Student: The target is a DUF6908 domain-containing protein from Leptospira.

Target sequence: MKTIHGIIRKHGGKRGIEESSVRIEKEQESVLEIESIGKGPRGYDAIQVTQLVSREGEWIANPKIQFEIILFGTWKMDGEELKYEKQILYFPYTYIQEHMLEKDEVFEMNEDGQIKHTNQKKLNALKVLSYLWDGIFEEQGYLELYRSKNQSGEKKV

Starting minibinder: MKKYTKEEQLAFAKKLAKKNPELGKEFAEAVEDGESMVNYIAELIKEALDSGIIKDAENPLGVVPVEEDDEDYDELF

Folding the sequences together gives this model.
């Protein structure tokens, strides 16, 4: 999710995306929306990424994907030294296609809000989706569109 | 959008597998399991193939390296 991450960084990171969502419209064809949704099922910070497409003059969500954003680090040997490398995982956990009444959840929750089951097959499908999205969003130039149209989500333009 | 048959979806999985065998396998398994998102993923594969943007994809895990930005990456998340 390099394109989504790059947009969030330019929007002011965690603080920026929590203060306001991102909306990038491409030529009346498609819209990319990124919003903070608070905490995910495991208590990590979460975002929702929505692609809107135009159908008969209406914007239709196609689809919405929810991600937990997980900051972690690993120790690597760099020659004779251990080096701590920081990384960010965008963990996809929900797929929503409202106009098709479709919803896929990686986590099955009990009544106490604890994870009862993790659906690895749905997770693997969402990883394929996320990979393809990253390539497509890069090709479509959404990061460049964000830069040219919006410099901090200001409303005056 | 366009609905693809299971046979068409599996054909897209084979095409994807030529560029990234692990992703092609994962998608084919999702098709066999009847996951609701498979038709949308098939649309994405077609768009990606038609645009020539499927590269040697070595990082399907959603992991983004933290760039060596000059400042406090802790403000990201």
């Amino acid at each position: 999710m390099k394109t989504i991450h790059g947009i969030i960084r330019k929007h002011g990171g965690k603080r920026g995306i929590e203060e306001s969502s991102v909306r990038i419209e491409k030529e009346q064809e498609s819209v990319l929306e990124i919003e903070s949704i608070g905490k995910g099922p495991r208590g990590y910070d979460a975002i929702q990424v929505t692609q809107l497409v135009s159908r008969e003059g209406e914007w239709i969500a196609n689809p919405k994907i929810q991600f937990e954003i997980i900051l972690f680090g690993t120790w690597k040997m760099d020659g004779e030294e251990l080096k701590y490398e920081k990384q960010i995982l965008y963990f996809p956990y929900t797929y929503i296609q409202e106009h098709m009444l479709e919803k896929d959840e990686v986590f099955e929750m009990n009544e106490d809000g604890q994870i009862k089951h993790t659906n690895q097959k749905k997770l693997n499908a969402l990883k394929v989706l996320s990979y393809l999205w990253d390539g497509i969003f890069e090709e479509q130039g959404y990061l460049e569109l964000y830069r040219s149209k919006n410099q901090s989500g200001e409303k005056k333009v | 959008m366009k609905k693809y048959t299971k046979e068409e979806q599996l054909a897209f999985a084979k095409k994807l597998a030529k560029k990234n065998p692990e992703l092609g396998k994962e998608f084919a398994e999702a098709v066999e399991d009847g996951e609701s998102m498979v038709n949308y993923i098939a649309e994405l594969i077609k768009e990606a193939l038609d645009s020539g943007i499927i590269k040697d994809a070595e990082n399907p895990l959603g992991v983004v390296p933290v760039e060596e930005d000059d400042e406090d990456y802790d403000e990201l998340f």

Tutor: Every structure and outcome here is a computed prediction, and none comes from an experiment.

Student: What does V64E/D69Q do in the first round?

Tutor: Binder Val64 rests against target Met1, Lys2, His5 and Tyr90, and binder Asp69 forms a salt bridge with target Arg9. The variant ranks about level, so the baseline stays. Glu64 keeps a backbone hydrogen bond to target Ile88, while Gln69 loses the bridge, suggesting that this charge pair is dispensable.

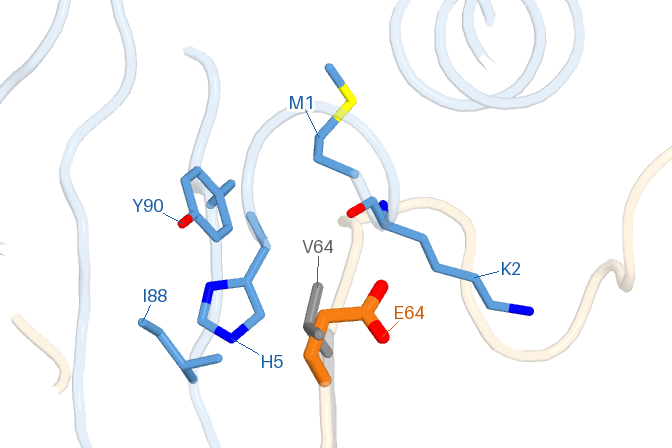
V64E near target Lys2, His5 and Ile88, with the old side chain gray, the new one orange and target residues blue. The close-ups each come from a single predicted structure, whose polar contacts are dashed; the text goes by what most predictions agree on, which may be fewer bonds.

Student: And E35D/L61F/V63E/D69E?

Tutor: Binder Glu35 touches target Lys122, Leu61 grazes target Leu89 and Lys127, Val63 meets target Phe72 and Gln87, and Asp69 pairs with target Arg9. This set ranks worse. Phe61 gains packing, but the contacts with target Lys122, Gln87 and Arg9 drop from the other three positions, which may outweigh it.

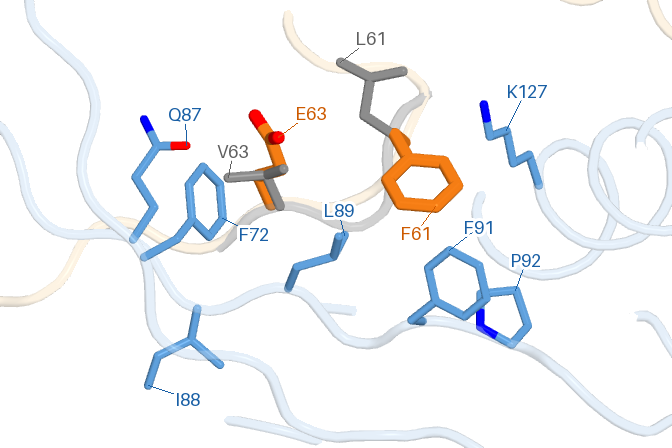
L61F and V63E near target Phe72, Leu89 and Lys127.

Student: What about D69N/F77M?

Tutor: Alongside the Asp69 bridge, this alters binder Phe77, which lies against target Ile8, Lys14, Asp45 and Ile69. The ranking hardly moves, and neither replacement is kept. Asn69 only brushes target Arg9, and Met77 settles on target Ile69, Ile70 and Leu71, so the tail appears adaptable.

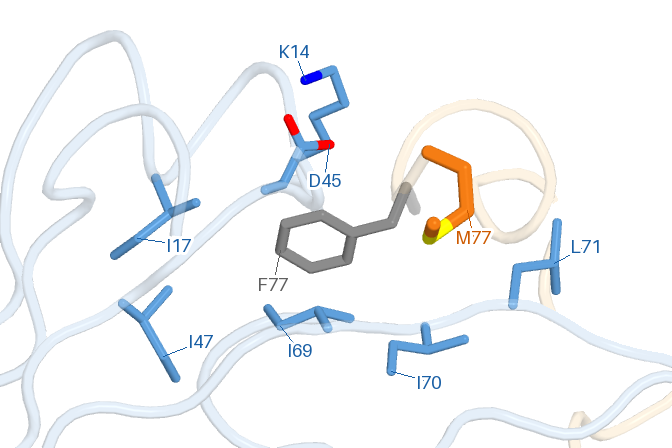
F77M near target Ile69, Ile70 and Leu71.

Student: How does E26R/F77L fare?

Tutor: Binder Glu26 hydrogen-bonds to target Asn124, and Phe77 occupies the patch around target Ile8. The pair is far inferior by the score, with no reliable placement of the binder. Arginine might be repelled by that lysine-rich target helix, but its effect cannot be separated from the leucine's.

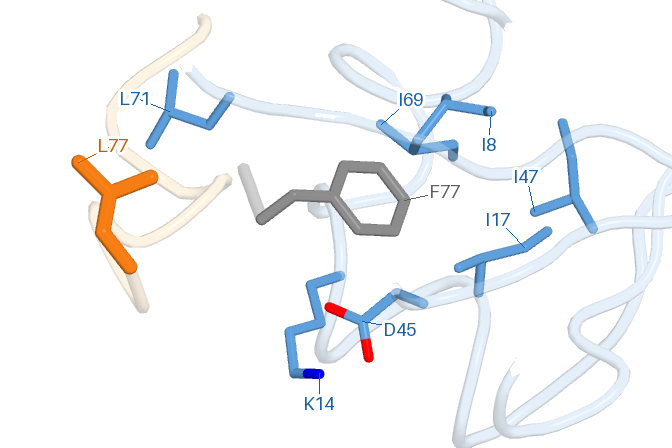
F77L overlaid on the baseline pose, near target Ile8, Lys14 and Ile69.

Student: What happens with S36K/G62V/Y73M?

Tutor: Binder Ser36 hydrogen-bonds to target Asp104, Gly62 pairs its backbone with target Tyr90, and Tyr73 touches target Leu71. The design ranks far worse, and the prediction finds no trustworthy arrangement. Larger side chains may not fit at 36 or 62, though that is conjecture.

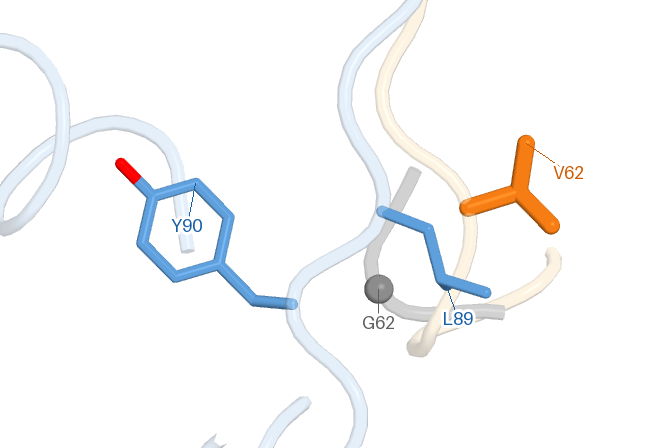
G62V overlaid on the baseline pose, near target Leu89 and Tyr90.

Student: And M1S/L44Y/F77L?

Tutor: Binder Met1 skims target Asn62, Leu44 nestles among target Leu129, Leu132, Trp133 and Ile136, and Phe77 sits as before. By the score, this is far inferior. The binder shifts, and Ser1 and Leu77 find no lasting partners. Tyr44 bonds to target Gln51, while binder Tyr40 loses its bonds to target Gln51 and Trp133, so the larger ring probably crowds its neighbor.

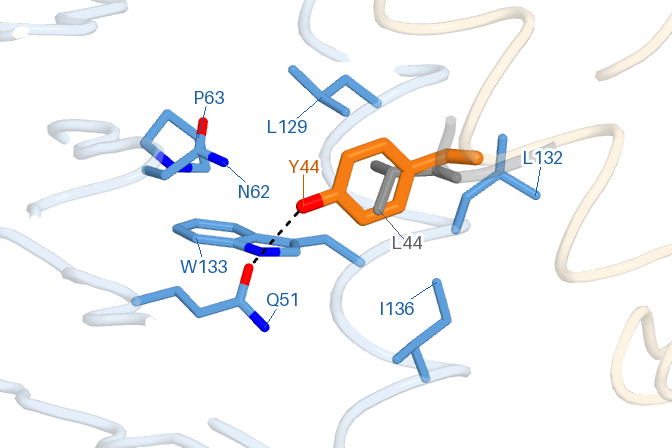
L44Y near target Gln51, Leu129 and Trp133.

Student: What comes of E47F/I54E?

Tutor: Binder Glu47 touches target Ile136 and hydrogen-bonds to target Gln140, while Ile54 just reaches target Leu132. The result is essentially a tie, leaving the baseline in place. Phe47 retains the packing without the bond, and Glu54 has no regular partner. Both positions seem tolerant.

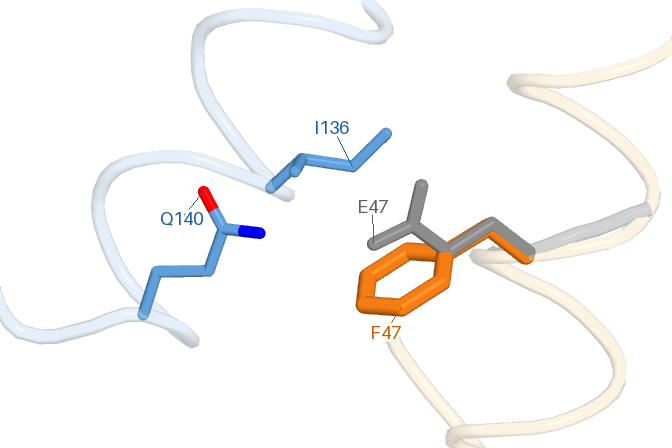
E47F near target Ile136 and Gln140.

Student: How about L23K/E67I/F77M?

Tutor: Binder Leu23 lies on target Val128 and Tyr131, Glu67 grazes target Arg9, and Phe77 covers its usual patch. This ranks far worse. The pose moves, and the binder's loop pairs with a different stretch of target backbone. Lys23 keeps the same neighbors but may bring an unwelcome charge to their greasy surface; Met77 was tolerated earlier.

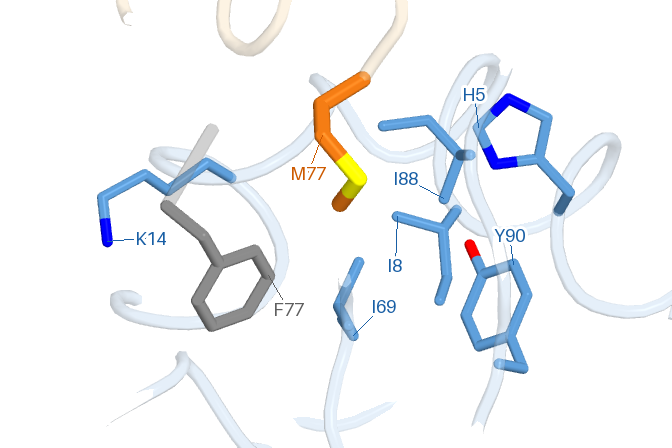
F77M near target Lys14, Ile69 and Ile88, with the old binder overlaid on the new pose.

Student: What does A57I/V64Y give?

Tutor: Binder Ala57 lightly touches target Tyr131, and Val64 sits by the target's first helix. The variant is inferior by the score. Ile57 packs against that tyrosine and Tyr64 stays paired with target Ile88, but binder Gly62 loses its bond to target Tyr90. That loss also accompanied the tie in round one, so the contacts leave this unexplained.

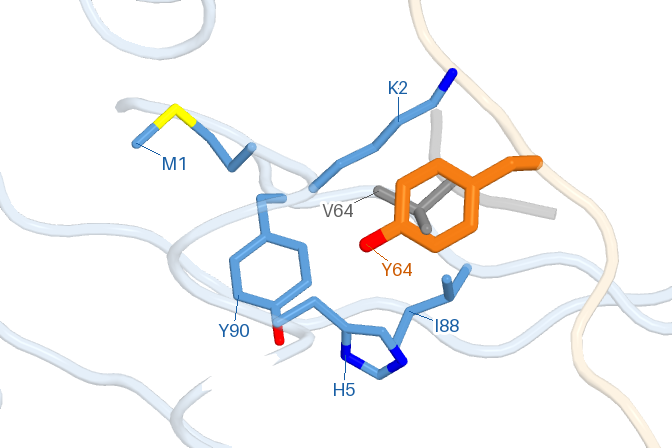
V64Y near target Lys2, His5 and Ile88.

Student: And M37P/I53L/P60G/E75D?

Tutor: Binder Met37 fits among target Tyr95, Asp104, Ala125 and Leu126, and Ile53 meets target Gly135, Ile136 and Glu139. Pro60 has no stable contact, and Glu75 skims the target around Gly13. The set ranks far worse, without a dependable pose. Proline is a plausible culprit, since it removes a long anchoring side chain and can distort a helix.

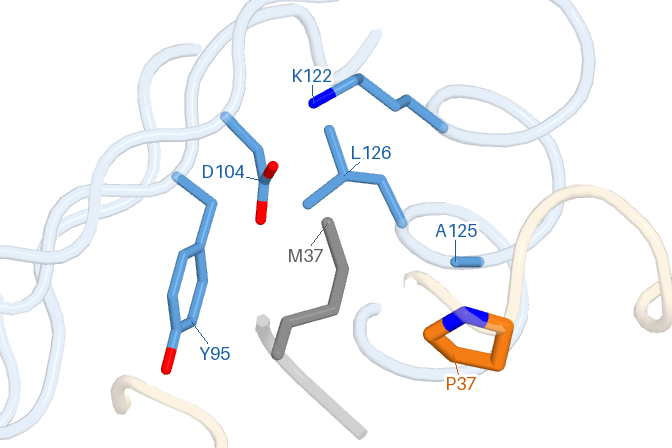
M37P overlaid on the baseline pose, near target Tyr95, Ala125 and Leu126.

Student: What about I41G/I54A/Y73W?

Tutor: Binder Ile41 covers target Ala125 and Leu129, Ile54 grazes target Leu132, and Tyr73 touches target Leu71. It ranks worse. Trp73 reaches the patch around target Ile8 and Ile69, but Gly41 and Ala54 contribute almost nothing. Glycine likely leaves a cavity and loosens its helix.

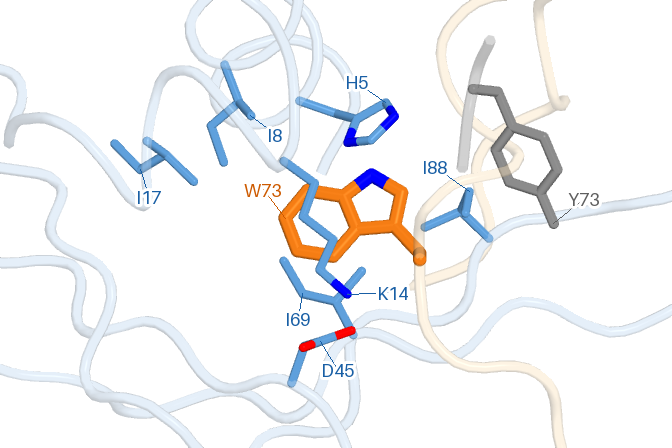
Y73W near target Ile8, Ile69 and Ile88, with the old binder overlaid on the new pose.

Student: How does Q9L/G24A/F77Q do?

Tutor: Binder Gln9 and Gly24 have no consistent target contacts, while Phe77 occupies that same patch. This is superior by the score and becomes the baseline. Gln77 makes a backbone-mediated hydrogen bond with target Tyr44, and binder Leu23 and Ile54 now pack against target Leu132. Leu9 and Ala24 remain off the interface and may steady their helices, but no single replacement can claim the gain.

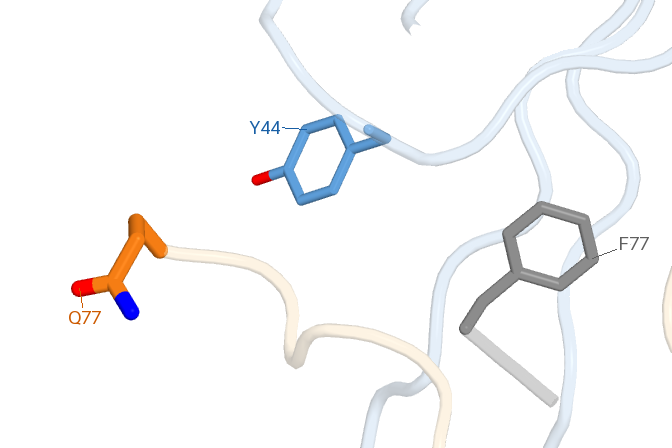
F77Q near target Tyr44, with the old binder overlaid on the new pose.

Student: From there, what does M1F/L23M/D70N do?

Tutor: Binder Met1 now touches target Met100, and Leu23 meets target Val128, Tyr131 and Leu132. Asp70 hydrogen-bonds to target His5 and forms a salt bridge with target Arg9. The variant ranks worse. Phe1 adds contacts and Met23 preserves them, but Asn70 disengages, so the missing charge is a likely cause.

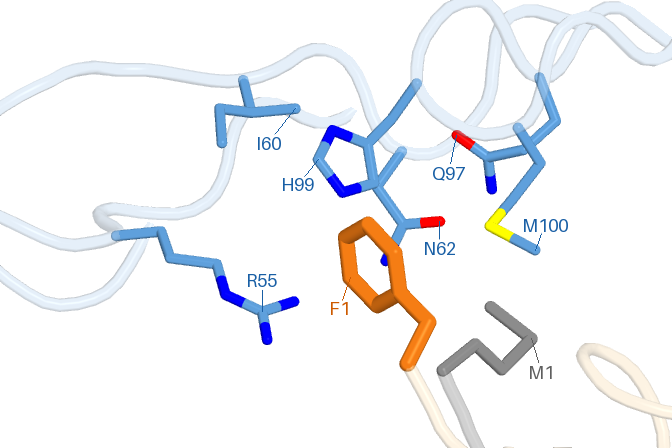
M1F near target Asn62, His99 and Met100.

Student: And K18E/E22K?

Tutor: Neither binder Lys18 nor Glu22 has a steady hold on the target. The swap ranks better and joins the baseline. The new residues also stay clear, so contacts offer no explanation; charge interactions within the binder may matter.

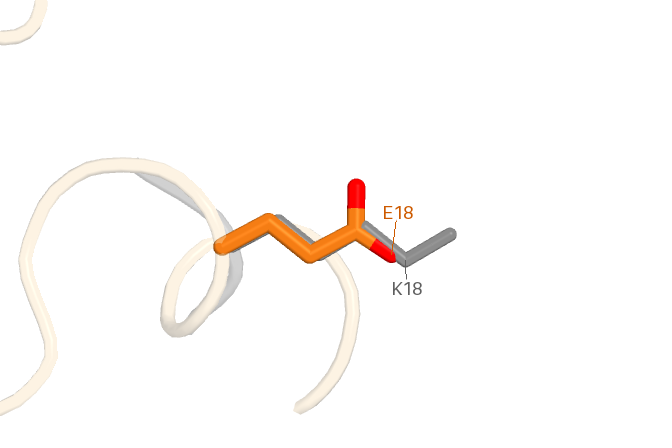
K18E, with no target residue close enough to draw.

Student: What happens with E35K/L61Y/E71D/E75T?

Tutor: Binder Glu35 forms a salt bridge with target Lys122, and Leu61 lies across target Lys127, Val128 and Tyr131. Glu71 grazes target Leu71, against which Glu75 packs. The set is inferior by the score. Lys35 loses the bridge, Tyr61 keeps only target Lys127, and Asp71 and Thr75 make glancing contacts. Lost charge pairing and poorer packing could both contribute.

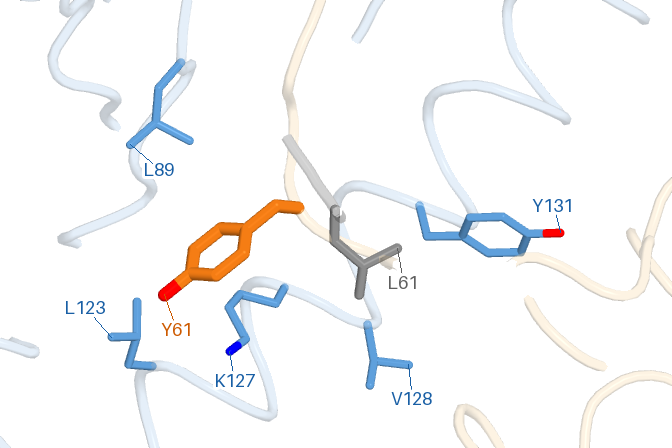
L61Y near target Lys127, Val128 and Tyr131.

Student: How about D33V/S51T/G52E/N59Y?

Tutor: Binder Asp33 has a salt bridge to target Lys121, Ser51 touches target Glu139, and Gly52 and Asn59 lack regular partners. This ranks better, and all four enter the baseline. Val33 and Thr51 keep their neighbors, though the bridge goes; Glu52 stays clear and Tyr59 brushes target Val128. Binder Ile53 gains packing and a hydrogen bond with target Tyr131, perhaps because its helix sits better.

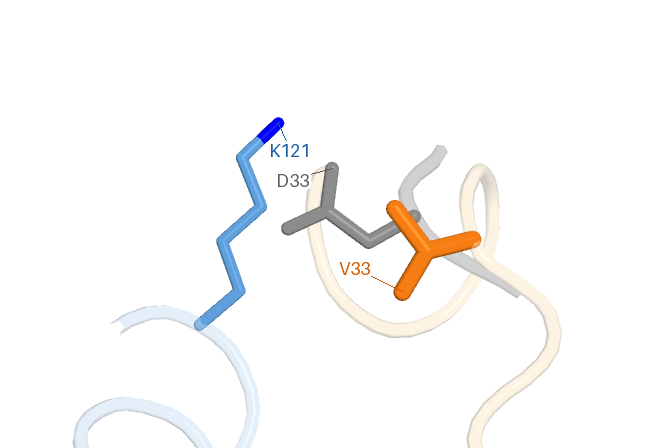
D33V near target Lys121.

Student: What does Y40N/D70F do?

Tutor: Binder Tyr40 bonds to target Gln51 and Trp133 and packs against target Pro63 and Leu129, while Asp70 holds target His5 and Arg9. The pair ranks far worse. Asn40 manages only a bond to target Tyr95, and Phe70 offers packing in place of polar bonds. Two anchors are probably weakened together.

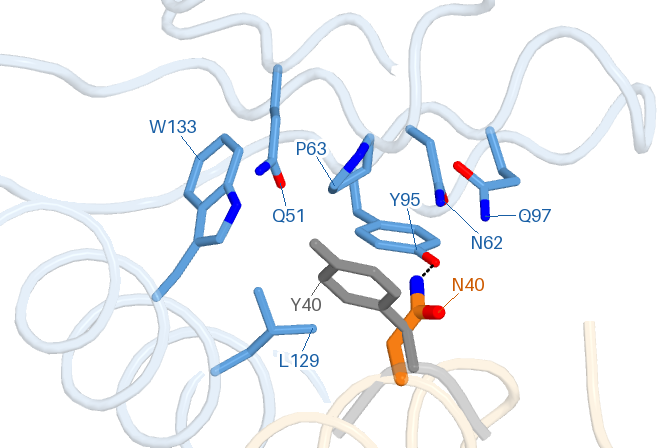
Y40N near target Gln51, Tyr95 and Trp133.

Student: And E26N/E67D/D70Q/E71D?

Tutor: Binder Glu26 touches target Asn124, Glu67 and Asp70 both pair with target Arg9, and Glu71 skims target Leu71 and Lys86. By the score, the variant is inferior. Asn26 moves onto target Val128, and Asp67 and Gln70 form no salt bridges. Asp71 takes over the bonds to target His5 and Arg9, apparently without making up the loss.

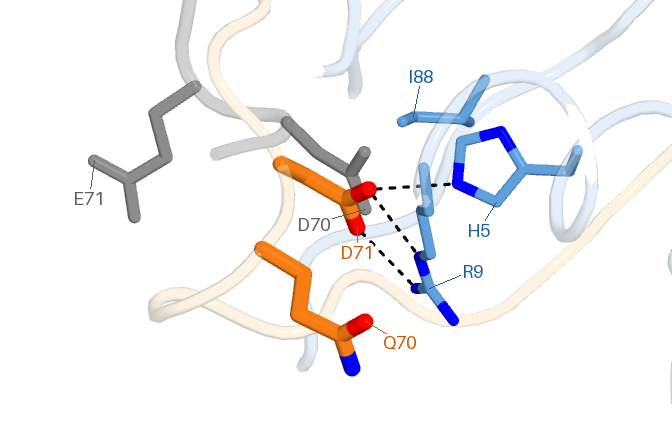
D70Q and E71D near target His5, Arg9 and Ile88, with the old binder overlaid on the new pose.

Student: What about L23F/L44D?

Tutor: Binder Leu23 touches target Val128, and Leu44 fills the hydrophobic site beside target Trp133. This ranks far worse. Phe23 broadens its packing, but Asp44 keeps only target Ile136. A short, charged side chain likely suits that site poorly.

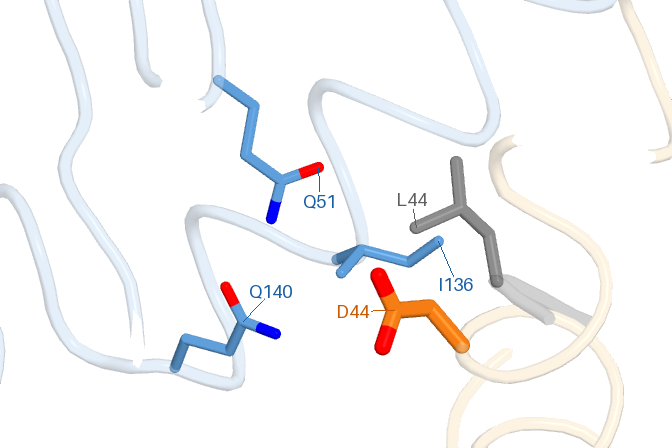
L44D near target Gln51, Ile136 and Gln140, with the old binder overlaid on the new pose.

Student: Which design comes out best overall?

Tutor: The one combining Q9L/G24A/F77Q, K18E/E22K and D33V/S51T/G52E/N59Y. It ranks far better than the start, with a confidently predicted interface.

Final sequence: MKKYTKEELLAFAKKLAEKNPKLAKEFAEAVEVGESMVNYIAELIKEALDTEIIKDAEYPLGVVPVEEDDEDYDELQ

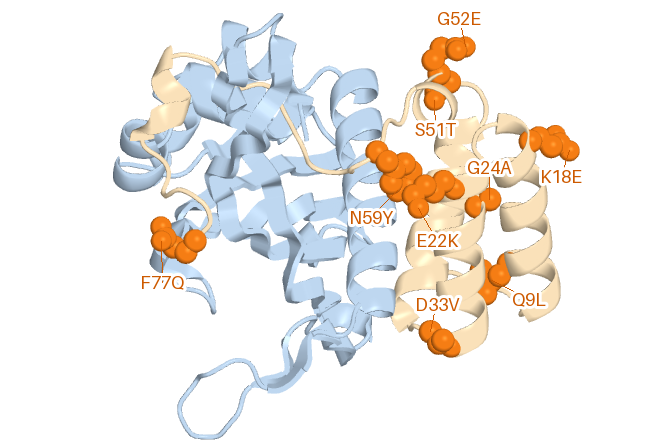
The final complex, with the target pale blue, the binder pale orange and side chains that differ from the start as orange spheres.

Student: So what does this target want from a binder?

Tutor: The predictions favor hydrophobic side chains along the target helix from Ala125 to Ile136, supplied by binder Met37, Ile41 and Leu44 and flanked by Leu23, Ile53 and Leu61. Binder Tyr40 adds a ring that both packs and hydrogen-bonds. They also favor a loop whose backbone pairs with target Ile88 and Tyr90, plus acidic groups: binder Glu35 for target Lys122, and Glu67 and especially Asp70 for target Arg9.

Binder positions 47, 69 and 77 look more forgiving, and changes away from the interface can help. Since replacements always came in groups, the cautions are inferences: avoid proline at 37, glycine at 41, a small residue at 40, charge or extra bulk at 44, aromatic rings at 61, and loss of the acid at 70.